The target was the addiction module toxin RelE from the Parcubacteria group: MQEWQVEFTGEAENGLAKFGRPIRRRIIDRLDWLAKNFNDATPLPLGGDWKGFFKLRIGNWRALYKIEFQRRIITVHYIDIRDKIYRRRK

The starting binder was a nanobody of 118 residues: QVQLQESGGGLVQAGGSLRLSCAASAADFSLFMMGWYRQAPGKERAAAAAAFPDGVINAADSVKGRFTISRDNAKNTVYLQMNSLKPEDTAVYYCAAFEDGPDGTVYWGQGTQVTVSS

Predicted starting complex, target first:
Amino acid sequence: MQEWQVEFTGEAENGLAKFGRPIRRRIIDRLDWLAKNFNDATPLPLGGDWKGFFKLRIGNWRALYKIEFQRRIITVHYIDIRDKIYRRRK
Amino acid sequence: QVQLQESGGGLVQAGGSLRLSCAASAADFSLFMMGWYRQAPGKERAAAAAAFPDGVINAADSVKGRFTISRDNAKNTVYLQMNSLKPEDTAVYYCAAFEDGPDGTVYWGQGTQVTVSS
Repeated sequence: MQEWQVEFTGEAENGLAKFGRPIRRRIIDRLDWLAKNFNDATPLPLGGDWKGFFKLRIGNWRALYKIEFQRRIITVHYIDIRDKIYRRRK
Repeated sequence: QVQLQESGGGLVQAGGSLRLSCAASAADFSLFMMGWYRQAPGKERAAAAAAFPDGVINAADSVKGRFTISRDNAKNTVYLQMNSLKPEDTAVYYCAAFEDGPDGTVYWGQGTQVTVSS
């Protein structure tokens, strides 16, 4: 039981819906890669108003996620363009 | 509430080694993901190494093969063994503890300075 699973909040799903199909596929493929390779990851935490979140870079986009270690769940909360994502209220 | 205290930093010549320690005051220390992060002057904080609760350990690509994280759950302590040090490893090194759960948070130590001279 070593597989990491990716889940999306409603906010993250809404963010995905804004993108065209090629961009959505790229984002989903990168998140799938993250889950499959999470044992080799050094998660990068955010500070300040984003305390408790981690970020994943996907080209010009960022995904902000949380980690549940015992359940092995990566929960994606926000997906947006680099400069916009940090202006969000969490 | 978790408190973290780093030690073991200092001045070292290039090619040398240092071992950093981070003592944690935490109930359930074994359930936390522990990590070492570093920040050089004028740069963003970057990951160095992580130790997951299930015993998985890893290191960032920039230090892989040179830095090794380990943890001793009986002593509530995490370590960073730093070998083959380079001047670009000069930074403040921070210990972090990551709480499990959907509302988990992160706790940071005060940092310890590592300076690698050429």

The site comprised target residues F38 to G47, which ran from a helix into a loop, together with the segments K51 to K55 and K66 to R72. Target P43, P45, F54 and F69 formed a nonpolar patch, covered by binder M33, F52, F98 and W108 and bordered by charged side chains and accessible backbone groups.

All structures and binding outcomes were computational predictions, not measurements. Residues were numbered sequentially along each chain, not by an antibody convention. Each candidate was made from, and compared with, the best design so far, termed the template.

The first candidate combined A59→Q in CDR2 with G101→K in CDR3. The alanine had only grazed target T42, and the glycine target I67 and E68. In this binder, the pair was predicted to reduce binding sharply. No reliable pose emerged, so although either larger side chain might have crowded the interface, neither could be blamed individually.

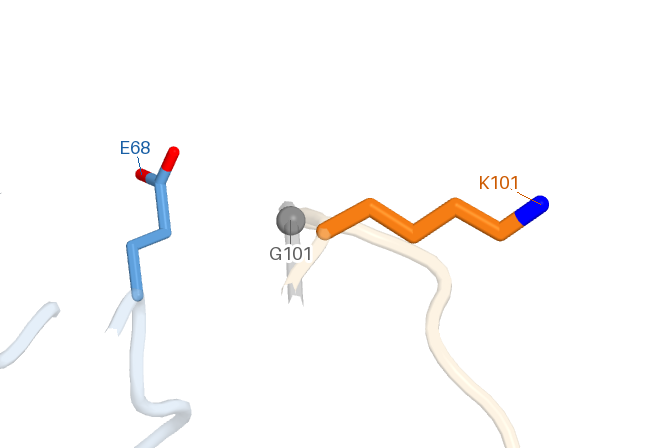
G101→K beside target E68, with the old side chain in gray, the new one in orange and target residues in blue. In every panel, a dashed line is a polar contact in that particular model; the description keeps to bonds found in a majority of the models.

The next mutations were P53→I in CDR2, where proline had rested on target F69, and V106→D in CDR3, where valine had lain against target K51. Carrying both, the modelled complex appeared far less stable than the template. The binder could not be placed with confidence. Any attraction between the aspartate and that lysine was apparently outweighed, perhaps by the cost of burying a charge or of freeing the backbone from proline's restraint.

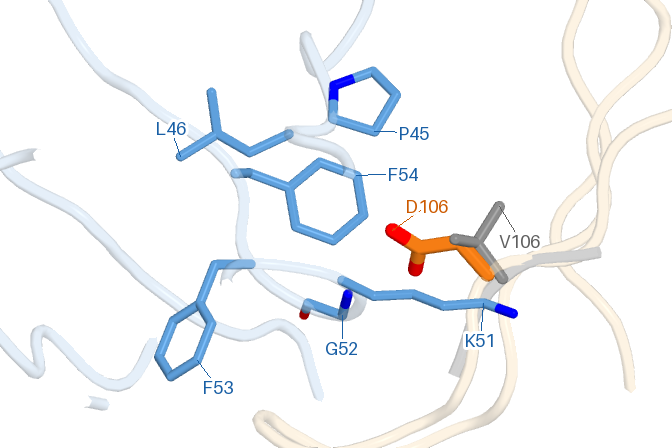
V106→D, with the variant laid onto the template's pose, near target P45, K51, G52 and F54.

G104→P replaced a CDR3 glycine that had lightly brushed target G52. With this mutation, affinity for the target was expected to fall steeply. The proline kept the same faint contact, and binder D103 even gained a salt bridge to target K66, so the contacts did not explain the loss. The loop may have needed a backbone conformation open to glycine but closed to proline.

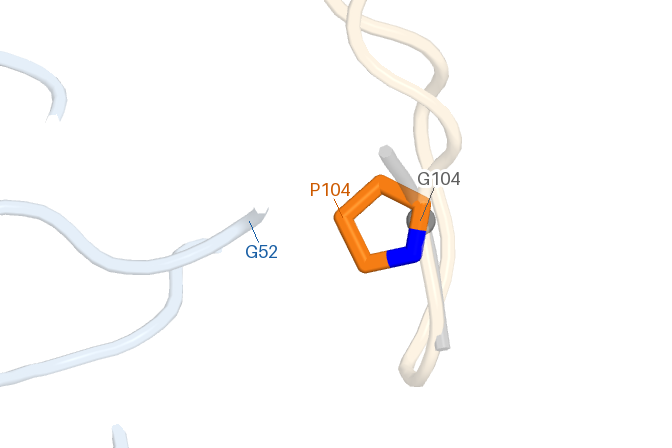
G104→P next to target G52.

F52→S in CDR2 was paired with D103→T in CDR3. The phenylalanine had nestled among target W4, F38, P43 and F69, whereas the aspartate had scarcely reached target K66. The predicted affinity trailed that of the template by a wide margin, and no dependable pose was found. Removing a large ring from a hydrophobic cluster seemed the likelier cause, although its effect was not isolated.

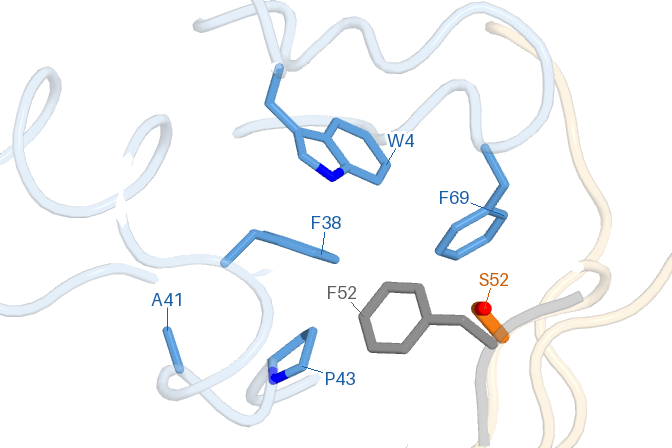
F52→S among target W4, F38, P43 and F69.

Another candidate changed the same ring by F52→N and added G104→V at the glycine bordering target G52. The computed verdict was a severely impaired binder, again without a settled pose. Asparagine, like serine, would be a poor substitute for an aromatic surface, and valine, like proline, restricts the backbone. Either mutation might therefore have sufficed.

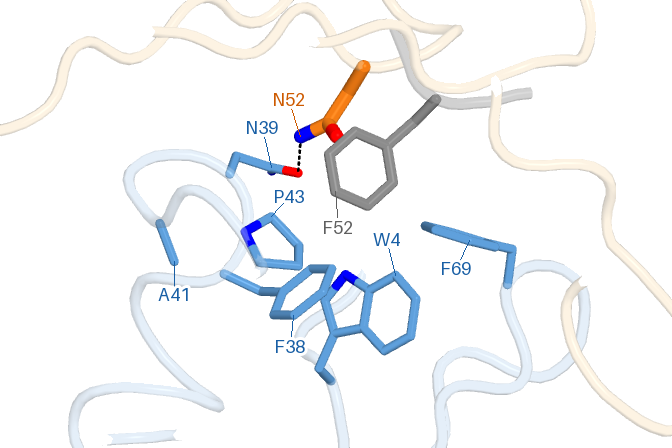
F52→N with target W4, F38, N39, P43 and F69.

N58→S and E99→M were then applied together. The CDR2 asparagine had hydrogen-bonded to the backbone of target N39 and A41 while leaning on D40; the CDR3 glutamate had hardly met target F69. The mutations greatly weakened predicted binding. Serine retained the contacts with target D40 and A41 but lost the bond to N39, and methionine found no lasting partner. Contacts also shifted around binder F52 and across CDR3. Serine was plausibly too short to bridge both backbone sites, though the methionine may have contributed.

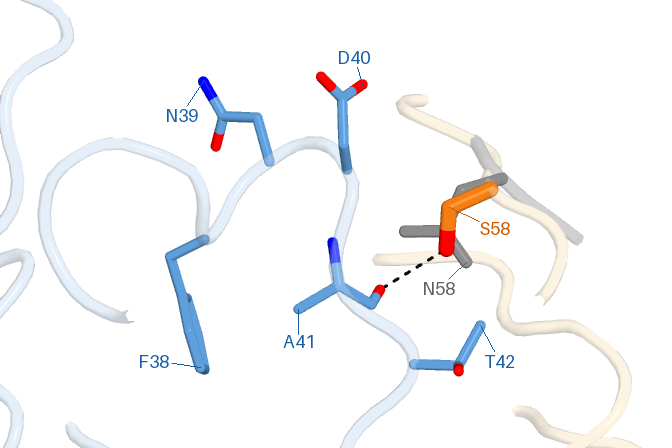
N58→S alongside target residues F38 to T42.

V106→T exchanged a methyl group for a hydroxyl on the valine that had lain against target K51. With threonine, the modelled complex appeared more stable than the template. The new residue only skimmed target K51 and G52, while binder N58 gained packing against target A41. A small, neutral, polar side chain may have suited this edge of the site, although the contacts offered no clear explanation. This candidate became the template, and T106 was carried forward.

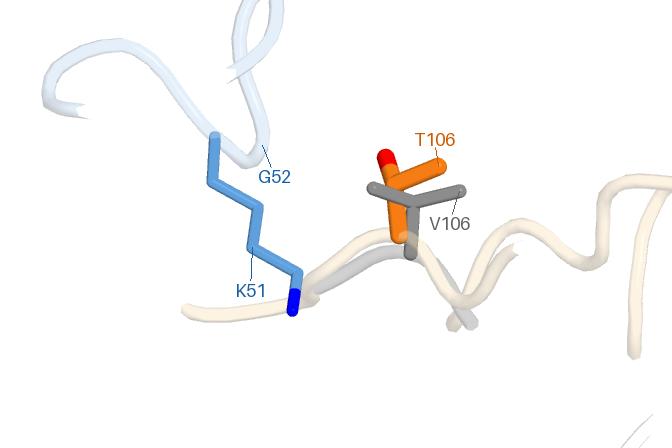
V106→T beside target K51 and G52.

On the new template, P53→T removed the CDR2 proline that had rested on target F69. Affinity was predicted to drop markedly. The threonine made no persistent contact with the target, and the binder adopted a different pose. Together with the earlier isoleucine candidate, this suggested that proline both supplied nonpolar contact and held the loop in shape beside binder F52.

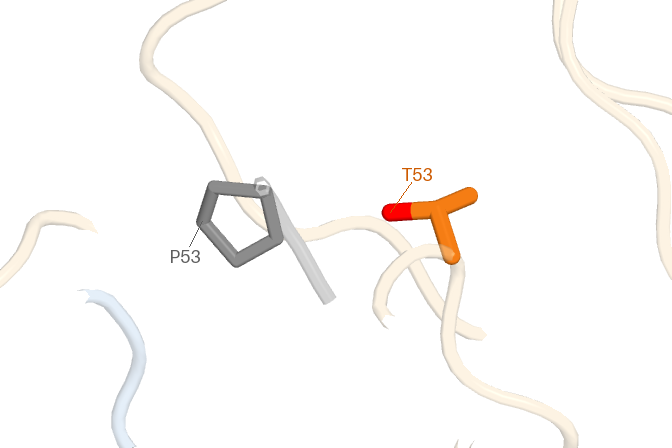
P53→T, with the old binder laid onto the new pose and no target residue close enough to be drawn.

L31→I in CDR1 accompanied F98→Q in CDR3. The leucine had been in marginal contact with target Q70, and the phenylalanine had pressed against target P45, F54 and F69. The computed affinity of this pair fell far short of the template's. Isoleucine made no steady contact, and glutamine still reached target F54 and F69 but not P45. Binder F52 also parted from target W4 and F69. A flexible amide probably covered the nonpolar patch less well than a ring, though the two mutations were not separated.

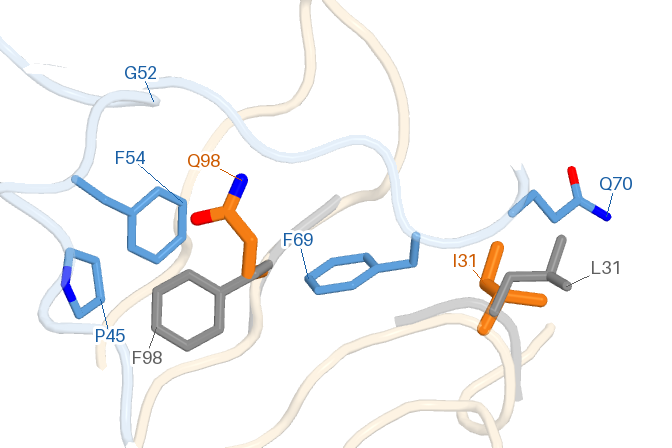
F98→Q and L31→I with target P45, F54, F69 and Q70.

N58→R altered the asparagine that bonded to the backbone of target N39 and A41 and lay against D40 and A41. The prediction was of a much poorer binder. Arginine formed a salt bridge with target D40 and kept the bond to N39, but the bond to A41 disappeared, as did the packing of binder A50 on target T42. Serine and arginine had each preserved a different half of asparagine's bonding, which suggested that fit to the backbone mattered more here than complementary charge.

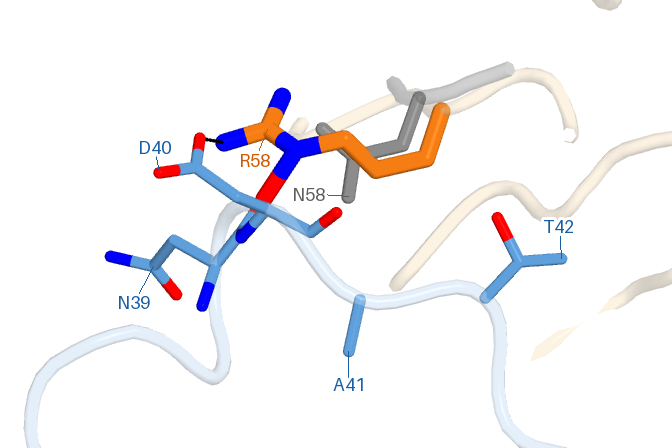
N58→R against target N39, D40, A41 and T42.

The following candidate joined A59→S, at the alanine grazing target T42, to F98→D, at the ring lying on target P45, F54 and F69. In the model, these changes reduced binding drastically, leaving no trustworthy pose. Suspicion fell mainly on the aspartate, because a carboxylate gives up its hydration for little return on a nonpolar surface.

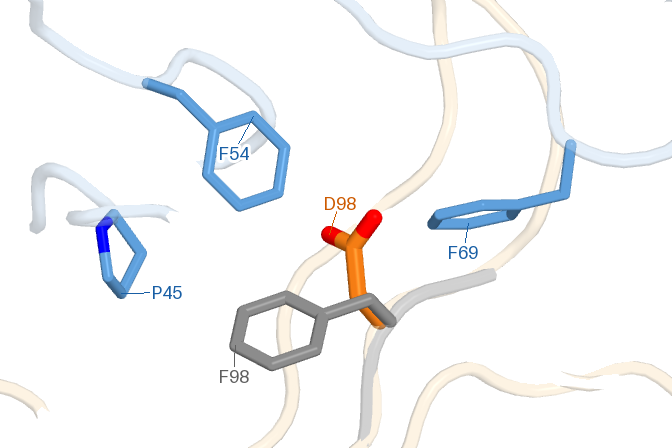
F98→D, with the variant laid onto the template's pose, facing target P45, F54 and F69.

F98→D was not the only kind of change tried in CDR3: D100→Y and P102→Y introduced aromatic rings further along the loop. The aspartate had hydrogen-bonded to the backbone of target F69 and Q70; the proline had touched target E68 and bonded through its own backbone to K66. The resulting complex was computed to be much less stable than the template. Binder Y102 kept those contacts and added packing on target K66, T75 and H77, with a hydrogen bond to H77. Binder Y100, however, merely leaned on target Q70, and binder F98 lost target F69. The added surface seemingly failed to repay the lost backbone bonds, though neither tyrosine was tested alone.

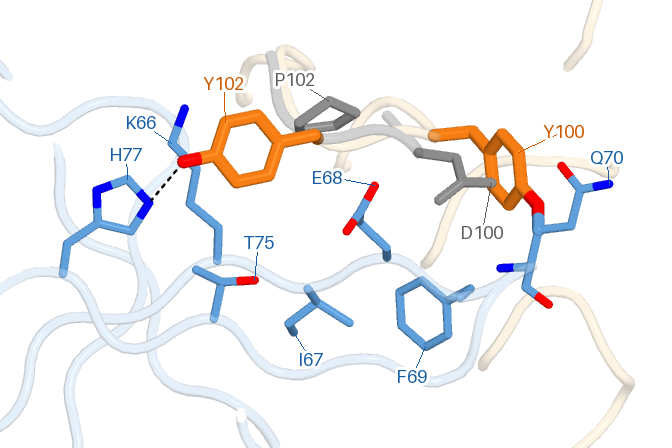
D100→Y and P102→Y with target K66 to Q70, T75 and H77.

F98→D was next made by itself, again replacing the ring that covered target P45, F54 and F69. Affinity was expected to decline steeply, and no convincing pose was obtained. The aspartate was thus sufficient without A59→S, supporting the inference that this patch disfavored a short, charged side chain.

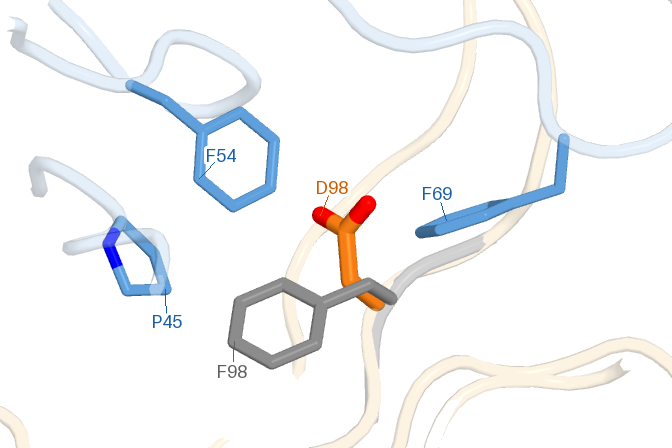
F98→D near target P45, F54 and F69.

G101→R placed a long cationic side chain where glycine had just reached target I67 and E68. Its predicted affinity lagged behind that of the template. The arginine remained equally peripheral and formed no salt bridge with target E68, while binder F52 lost target W4 and binder F98 lost target F69. As may have happened with lysine, the added bulk possibly disturbed CDR3 without gaining a partner.

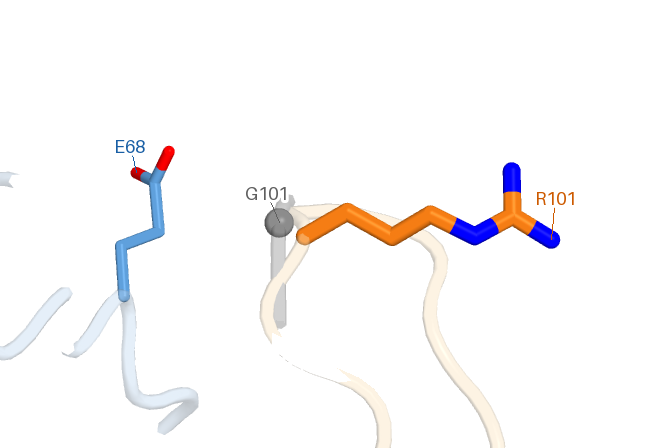
G101→R beside target E68.

D54→E lengthened the CDR2 side chain that formed a salt bridge with target R72. The model judged the result an impaired binder. The bridge persisted, so the contacts left the decline unexplained; the extra methylene may have made the same ion pair more costly to hold in place.

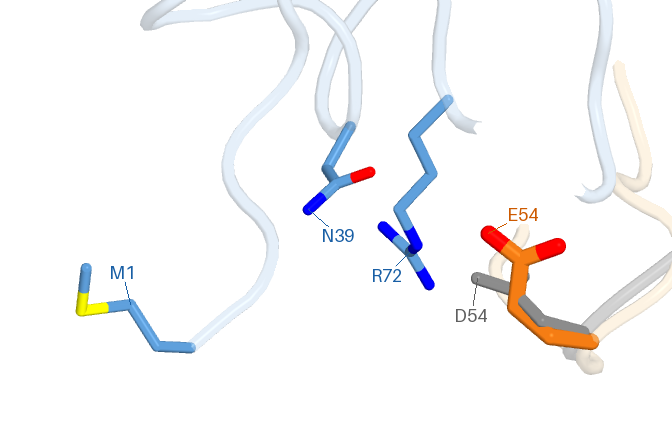
D54→E with target M1, N39 and R72.

L31→N was combined with F98→Y, changing the leucine at the fringe of target Q70 and the ring on target P45, F54 and F69. In this binder, the pair boosted predicted binding. Asparagine had no stable target contact. Tyrosine stayed on target F54 and F69, gave up P45, and both packed against I67 and hydrogen-bonded to its backbone. Binder Y37 and T106 gained target L44 and P45, respectively, while binder F52 lost target W4 and binder P102 lost its bond to target K66. Keeping the ring while adding a backbone bond was a plausible source of the gain, but neither mutation was isolated. Both passed into the template.

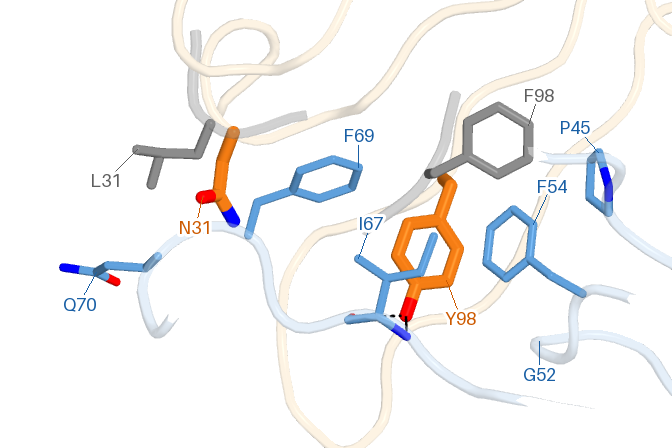
F98→Y and L31→N with target P45, F54, I67, F69 and Q70.

T106→L enlarged the threonine that now rested on target P45. With leucine, affinity was predicted to fall. That contact survived, binder Y98 gained target G52, and the backbone of binder G104 bonded to target K66, but binder N58 lost its packing on target A41. These mixed changes gave no clear cause, although the result agreed with a preference for a compact, uncharged, polar residue at this position.

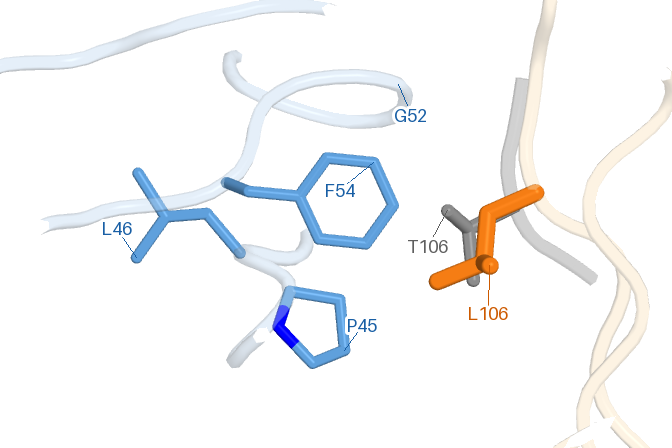
T106→L near target P45, L46, G52 and F54.

The best design overall carried L31→N, F98→Y and V106→T. Its interface was modelled with confidence, and it was predicted to bind far better than the starting nanobody.

Its sequence was: QVQLQESGGGLVQAGGSLRLSCAASAADFSNFMMGWYRQAPGKERAAAAAAFPDGVINAADSVKGRFTISRDNAKNTVYLQMNSLKPEDTAVYYCAAYEDGPDGTTYWGQGTQVTVSS

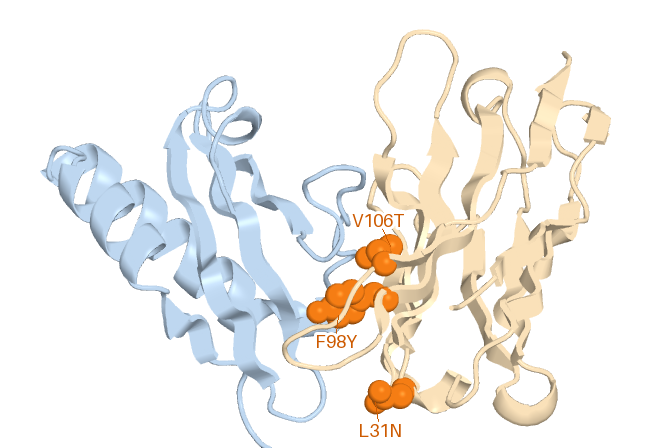
The final complex, with the target in pale blue, the binder in pale orange and the side chains that differ from the start as orange spheres.

Taken together, the predictions favored a binder that covered the target's nonpolar patch with aromatic rings and hydrogen-bonded to the backbone around it. The core called for phenylalanine at binder position 52, against target F38, P43 and F69, proline at binder position 53, and a ring at binder position 98, best seen as a tyrosine reaching target I67 in the company of binder N31. Around it, short polar side chains were preferred: binder N58 for the backbone of target N39 and A41, binder D54 for target R72, and probably binder D100 for the backbone of target F69 and Q70. Threonine did best at binder position 106, and glycine at 101 and 104. Binder M33, Y37, E44 and W108 also lined the interface but were never varied. The predictions argued against replacing the core rings with nonaromatic polar or charged residues, adding bulk at the CDR3 glycines, and trading backbone hydrogen bonds at positions 58 and 100 for a new salt bridge or a broader contact surface.